Researcher: This site on a bacterial DUF1858 domain-containing protein sets greasy methionine and valine side chains among charged lysines and glutamates. How can a nanobody cover such a mixed, mostly helical surface?

The target is MGKVVDFTKTVSELVSENPEIKEVLAEAGFKEIIKPMSLAVMGKVMTIPNEAAIKNIPMDKVFETFEKHGFEVKTETS

The starting nanobody is QLQLVESGGGLVQAGGSLRLSCTASGFANYMGWFRQGPGKEREFVASISVRNGGVYYADSVKGRFTISRDNAKNTLYLQMNSLKSEDTAVYYCAAIRYDPENGNTYYEYWGKGTRVTVSS

Modelled complex:
């Protein structure tokens, strides 16, 4: 099975499903949303693209970082 | 800097109740409780939005624990009912202050904790 990360899900959902994602987010430049209280509260309402936009993290860097860790990124909603 | 001071911890028999308090030295947008049991990682218990009162609970405490806040006293509460031995932990008050004027930063603050022991 490959590793798929669904960017339409919230940060809290993704980290709960795969704790490795927290470390990938840190490498991509997400420093705040991964802290315990922030993840528990803000992570329930934020997606990775939304948090990246707010924190001015380039999505090209985010995609590159996840792909380097073996993730296939899913961004679609129908 | 926001300071958080917990109180109300202690020894209680299984099936009993205990109320924790956390006094904050200033405003926070969100407040909540975490706990860390012996040999375990710190885990989320409950949170409240200070502005709108919205609450969230971990599945393990739903129906038994109630989070609330007294705005006038700037004090957060956790009412813990039907306590079990698994609830034994150090309970930490936590808060988020959101600063939209400084890079949309979330500032995270923690208390020193208060110990709860549930005897069987």
């Amino acid at each position: 099975m490959g590793k798929v990360v669904d960017f339409t899900k919230t940060v809290s959902e993704l980290v709960s499903e795969n704790p490795e994602i927290k470390e990938v987010l840190a490498e991509a430049g997400f420093k705040e949303i991964i802290k315990p209280m922030s993840l528990a509260v803000m992570g329930k309402v934020m997606t990775i693209p939304n948090e990246a936009a707010i924190k001015n993290i380039p999505m090209d860097k985010v995609f590159e970082t996840f792909e380097k860790h073996g993730f296939e990124v899913k961004t679609e909603t129908s | 800097q926001l300071q958080l001071v917990e109180s109300g911890g202690g020894l209680v028999q299984a099936g009993g109740s205990l109320r924790l308090s956390c006094t904050a030295s200033g405003f926070a947008n969100y407040m909540g409780w975490f706990r860390q049991g012996p040999g375990k990682e710190r885990e989320f218990v409950a949170s409240i939005s200070v502005r709108n009162g919205g609450v969230y609970y971990a599945d393990s405490v739903k129906g038994r624990f109630t989070i609330s806040r007294d705005n006038a006293k700037n004090t957060l509460y956790l009412q813990m009912n039907s306590l079990k031995s698994e609830d034994t932990a150090v309970y930490y008050c936590a808060a988020i202050r959101y600063d939209p004027e400084n890079g949309n930063t979330y500032y995270e603050y923690w208390g020193k904790g208060t110990r709860v022991t549930v005897s069987s």

Modeller: All structures and outcomes here are computed, with no binder made or measured. Numbering is sequential along each chain, not by antibody convention. Each mutant is built on and compared with the incumbent, the best design so far.

Researcher: The binder's Asn102, in its CDR3 loop, has no lasting target contact. Any binding penalty from N102P?

Modeller: None; it's a predicted bonus, and the swap is kept. Pro102 makes no lasting contact either, but binder Tyr98 now meets target Met42. Proline restricts the backbone, so it may steady the loop.

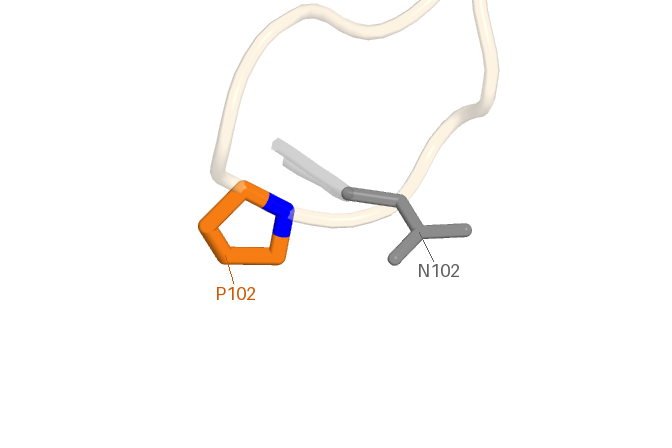
N102P, with the old binder overlaid on the new pose, shows the old side chain in gray and the new in orange, with no target residue (otherwise blue) near enough to draw. Here and below, any dashes link polar atoms that lie close in one sampled model; some don't hold up in repeat predictions, and the text doesn't count them.

Researcher: Binder Ser47, just before CDR2, grazes target Val41, while CDR3's Asn104 currently holds nothing. I only have budget for improved binding. Does S47G with N104L qualify?

Modeller: It doesn't; predicted binding goes down. Leu104 meets target Ile54 and hydrogen-bonds through its backbone to Lys55, but Gly47 loses touch. Binder Tyr56 and Thr105 also let go of target Lys44 and Lys55, respectively. The losses may outweigh the gains, and either swap could be responsible.

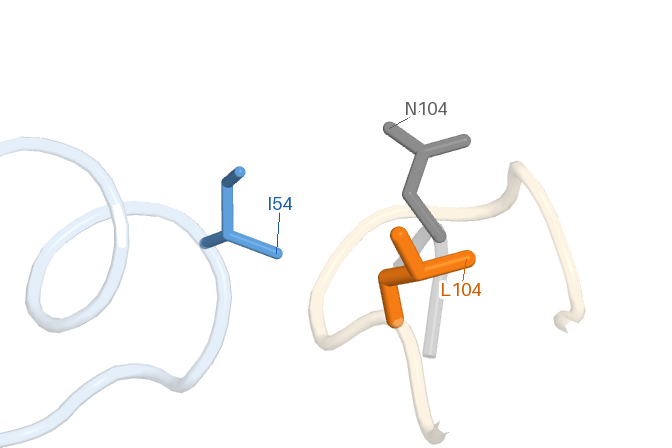
N104L is shown with target Ile54.

Researcher: Tyr107 in CDR3 only brushes target Glu32. Is Y107D harmful or helpful?

Modeller: Very harmful, apparently: the prediction gives no reliable placement on the target. Aspartate may repel Glu32, or the loop may need the ring's support.

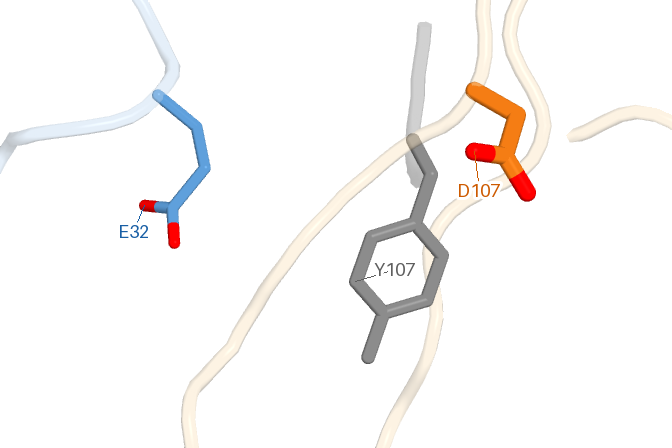
Y107D is shown with target Glu32.

Researcher: In CDR3, Thr105 hydrogen-bonds to target Lys55. Nearby Glu108 rests against target Lys35 and Met37, hydrogen-bonding to the backbone of Met37 and Ser38 and to Ser38's side chain. Is T105W with E108F predicted to improve on the incumbent?

Modeller: No, a large step backward, with no dependable binding arrangement. Phenylalanine cannot make glutamate's hydrogen bonds, a plausible cause, though the bulky tryptophan may contribute.

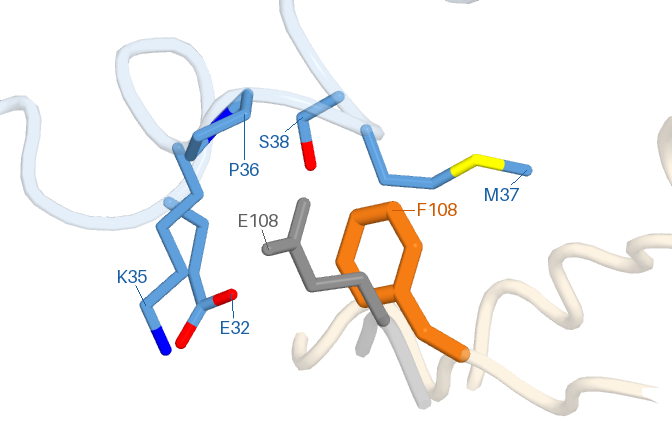
E108F is shown with target Glu32, Lys35, Pro36, Met37 and Ser38.

Researcher: N104G replaces the binder's unengaged asparagine, and E108D shortens its acid bonded to target Met37 and Ser38. Is their joint effect on affinity positive, negative, or null?

Modeller: Strongly negative, as computed, leaving the complex uncertain. Aspartate keeps the charge but may fall short of those partners. Glycine could also loosen the loop, and this mutant cannot separate the two.

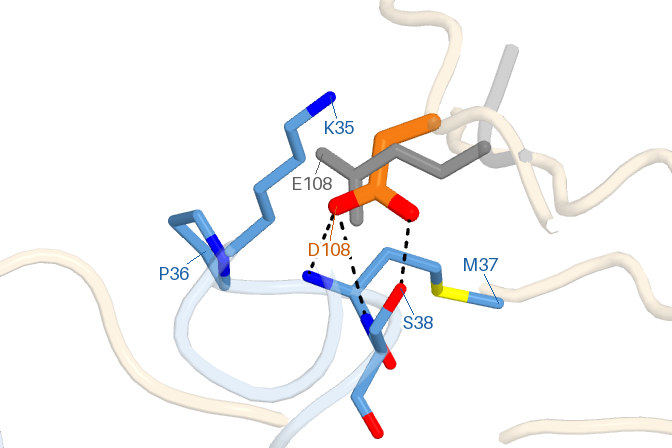
E108D is shown with target Lys35, Pro36, Met37 and Ser38.

Researcher: Binder Ser47 skims target Val41, and binder Thr105 bonds to target Lys55. Is binding enhanced by S47W with T105A?

Modeller: No, predicted binding is diminished. Trp47 lies against target Ala40 and Val41 and hydrogen-bonds to Ala40's backbone, while Ala105 holds nothing. Perhaps the lost Lys55 bond costs more than the ring adds, or the ring fits awkwardly.

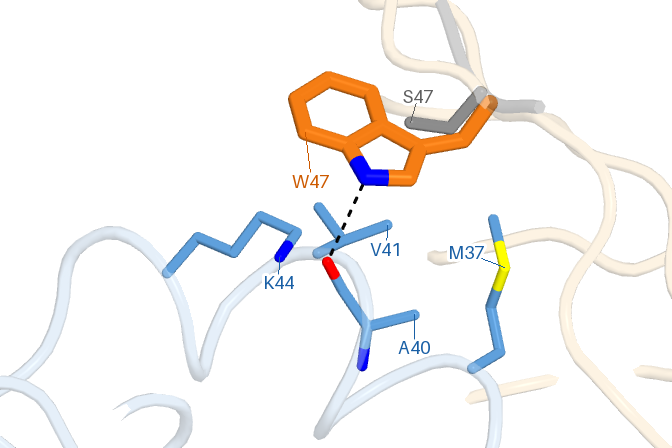
S47W is shown with target Met37, Ala40, Val41 and Lys44.

Researcher: Any binding penalty from E108Y alone, replacing the binder glutamate that bonds to target Met37 and Ser38?

Modeller: Yes, a heavy predicted penalty, and no trustworthy structure emerges. A carboxylate suits the exposed backbone NH groups near a helix's start, and tyrosine's large neutral ring probably cannot substitute.

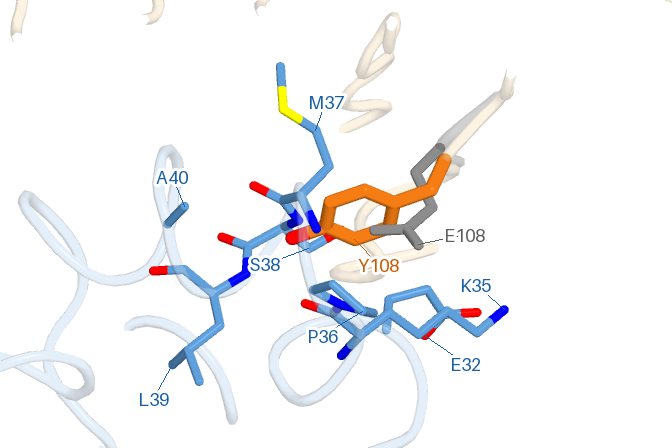
E108Y is overlaid on the earlier pose, with target Glu32, Lys35, Pro36, Met37, Ser38, Leu39 and Ala40.

Researcher: Y107R puts a positive charge where binder Tyr107 brushes target Glu32. Does it earn a place in my budget?

Modeller: It doesn't; modelled binding goes down. Arg107 finds no steady partner, and the nanobody shifts. Its Asn29 reaches target Ile54, and its Tyr30 trades target Val41 for Val45 and a hydrogen bond to Glu51. Its Phe34 and Ala94 lose target Pro36 and Met37, respectively. Since either charge hurts, the tyrosine may help shape the loop.

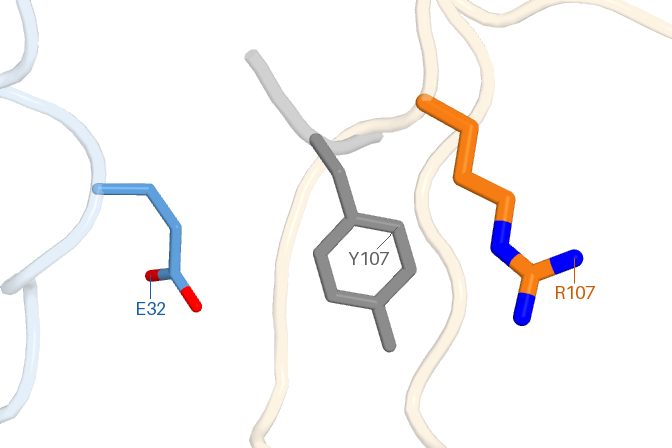
Y107R is shown with target Glu32.

Researcher: CDR3's Tyr106 lies against target Met42, Glu51 and Lys55, and hydrogen-bonds to Glu51. Is Y106H harmful or helpful?

Modeller: Very harmful, the prediction suggests, with no settled placement. Histidine is aromatic but shorter, so it may fail to reach Glu51 while covering Met42.

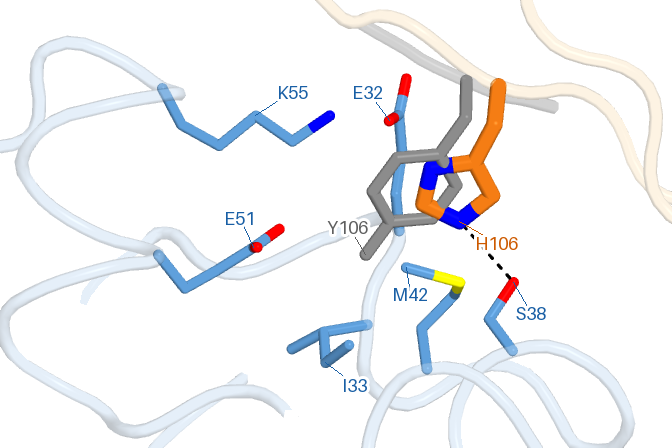
Y106H is shown with target Glu32, Ile33, Ser38, Met42, Glu51 and Lys55.

Researcher: Y106M puts a flexible chain in place of that ring beside target Met42 and Glu51. Is it predicted to beat the incumbent?

Modeller: No, it falls far behind, and its contacts cannot be trusted. Methionine is greasy but cannot donate a hydrogen bond to Glu51, which may explain the drop.

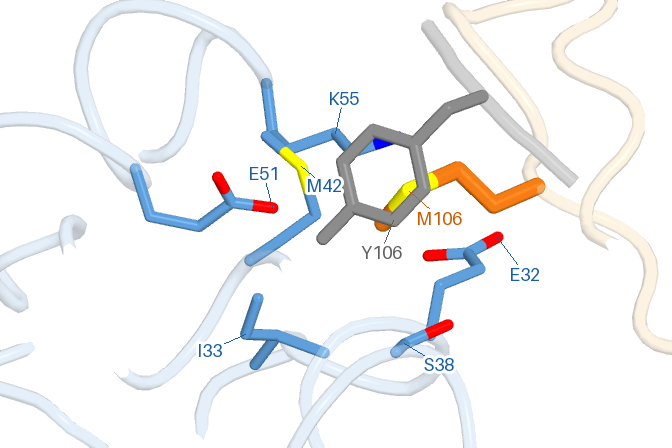
Y106M is shown with target Glu32, Ile33, Ser38, Met42, Glu51 and Lys55.

Researcher: Binder Gly32, just after CDR1, scarcely reaches target Met37. Is the effect of G32V on affinity positive, negative, or null?

Modeller: Sharply negative in the prediction, without a convincing complex. Glycine's lack of a side chain may leave room for Met37 or for the binder's own packing, which valine would crowd.

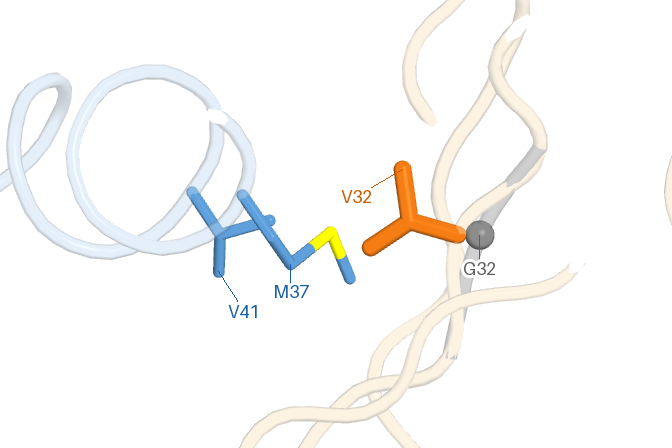
G32V is overlaid on the earlier pose, with target Met37 and Val41.

Researcher: Ile96, at CDR3's base, touches target Met37 and Ser38, while binder Tyr106 spans target Met42, Glu51 and Lys55. Is binding enhanced by I96L with Y106R?

Modeller: No, predicted binding is essentially unaltered, so the incumbent stays. Leu96 adds target Val41 and Met42. Arg106 touches Met42, forms a salt bridge with Glu51 and makes a backbone hydrogen bond to target Glu32. The backbones of binder Gly103 and Asn104 replace Thr105 in bonding to Lys55, and binder Glu108 gains target Pro36. Arginine may preserve tyrosine's reach to Glu51, or leucine may be masking a loss.

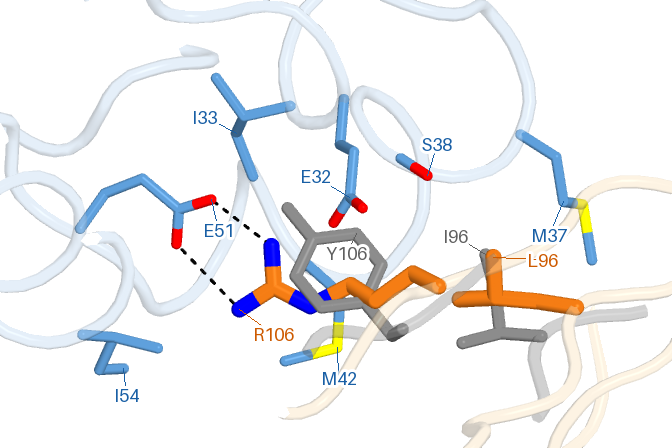
Y106R and I96L are shown with target Glu32, Ile33, Met37, Ser38, Met42, Glu51 and Ile54.

Researcher: CDR3's Tyr98 leans on target Met42. Any binding penalty from Y98D?

Modeller: Yes, a predicted penalty. Asp98 loses that contact. Binder Glu108 gains a backbone hydrogen bond to target Glu32, but their negative charges come close. A small acid is probably a poor cover for methionine.

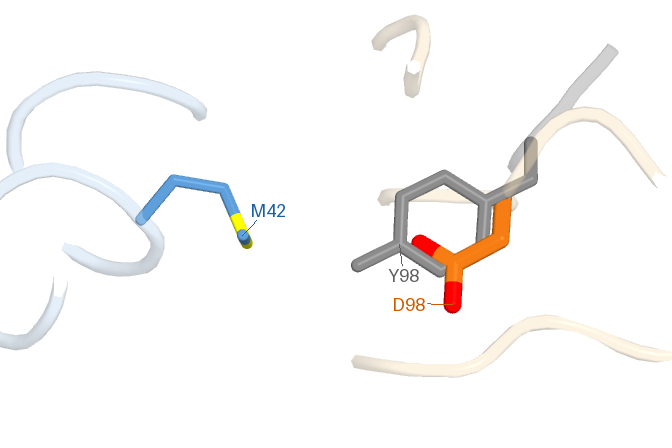
Y98D is shown with target Met42.

Researcher: Y106T keeps a hydroxyl on the binder residue that bonds to target Glu51 and touches Met42 and Lys55. Does it qualify for my budget?

Modeller: It doesn't; computed binding drops steeply, and the placement is unresolved. Threonine's hydroxyl sits near the backbone, probably too far from Glu51.

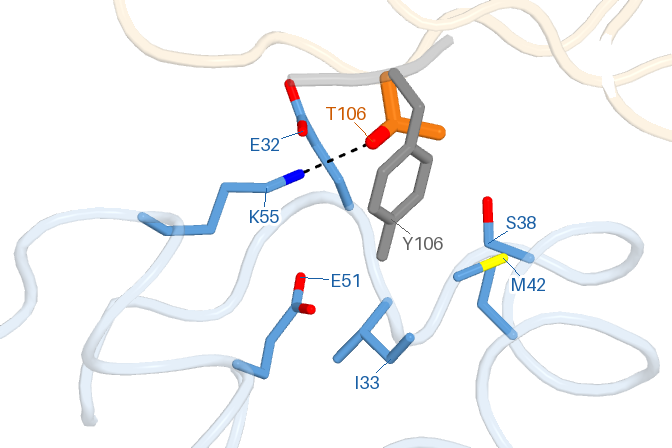
Y106T is shown with target Glu32, Ile33, Ser38, Met42, Glu51 and Lys55.

Researcher: Binder Ile96 meets target Met37 and Ser38, and binder Tyr98 meets target Met42. Is I96L with Y98L harmful or helpful?

Modeller: Very helpful, by the prediction, and this becomes the incumbent. Leu96 keeps those partners and extends to target Val41 and Met42, while Leu98 retains Met42. Binder Tyr106 gains target Ile33 and a backbone hydrogen bond to Glu32, and binder Asn104's backbone takes over from Thr105 at target Lys55. The leucines seem to fit the greasy patch well together, but neither appears alone, so credit stays with the pair.

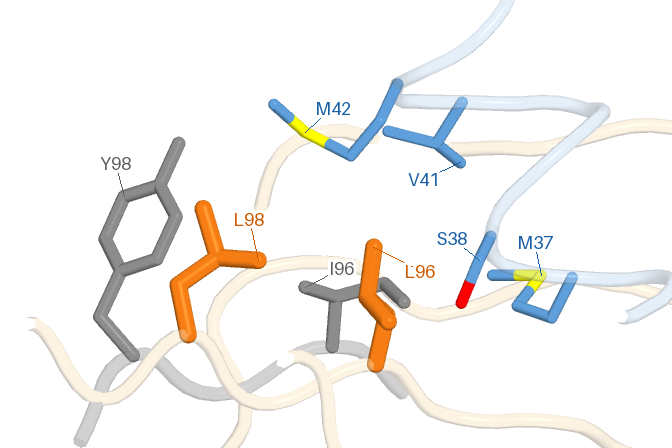
I96L and Y98L are shown with target Met37, Ser38, Val41 and Met42.

Researcher: Binder Glu108 now touches target Lys35, Pro36 and Met37, still bonding to Met37 and Ser38. Is E108R predicted to improve on this incumbent?

Modeller: No, a long step backward, with no credible docking. Arginine donates hydrogen bonds where an acceptor seems needed, and it may repel Lys35.

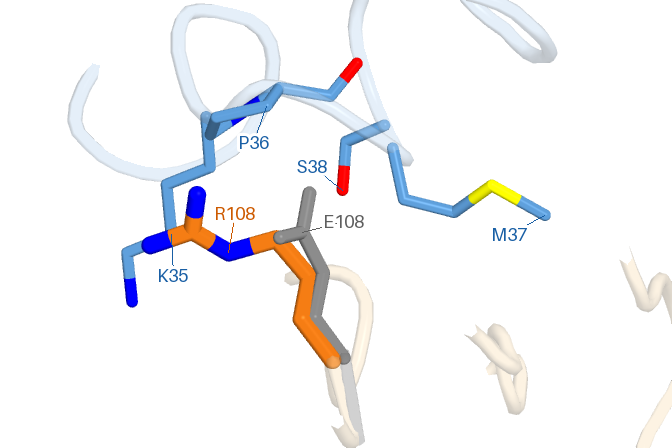
E108R is overlaid on the earlier pose, with target Lys35, Pro36, Met37 and Ser38.

Researcher: Which design comes out best?

Modeller: The one carrying I96L, Y98L and N102P, predicted to be far better than the start, with a confidently modelled interface.

Its sequence is QLQLVESGGGLVQAGGSLRLSCTASGFANYMGWFRQGPGKEREFVASISVRNGGVYYADSVKGRFTISRDNAKNTLYLQMNSLKSEDTAVYYCAALRLDPEPGNTYYEYWGKGTRVTVSS

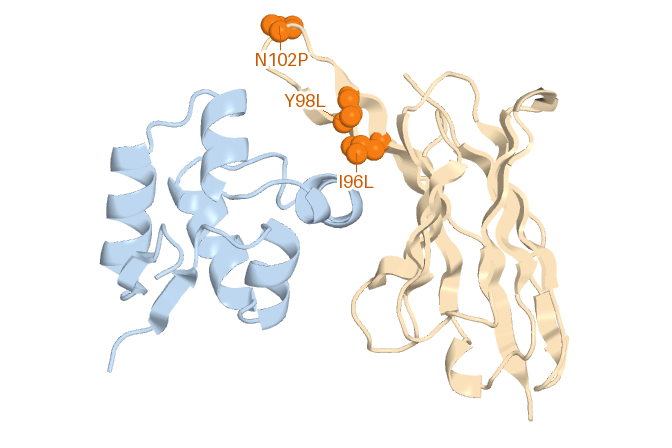
The final complex shows the target in pale blue and the binder in pale orange, with the I96L, Y98L and N102P side chains as orange spheres.

Researcher: What does this target want from a binder?

Modeller: The predictions favor leucines at binder positions 96 and 98, together covering target Met37, Val41 and Met42. Beside them, they favor glutamate at 108 to accept hydrogen bonds from target Met37 and Ser38, and a long donor at 106 to reach target Glu51. Tyrosine serves there, while arginine is seen only alongside Leu96. Binder Tyr30, Phe34, Phe44, Tyr56, Ala94 and Trp110 complete the packing.

They also favor the binder's Pro102, Gly32 and Tyr107, probably for shape, since these make little or no contact. Avoid crowding position 32, putting an acid at 98 or a charge at 107, shortening 106, or replacing Glu108.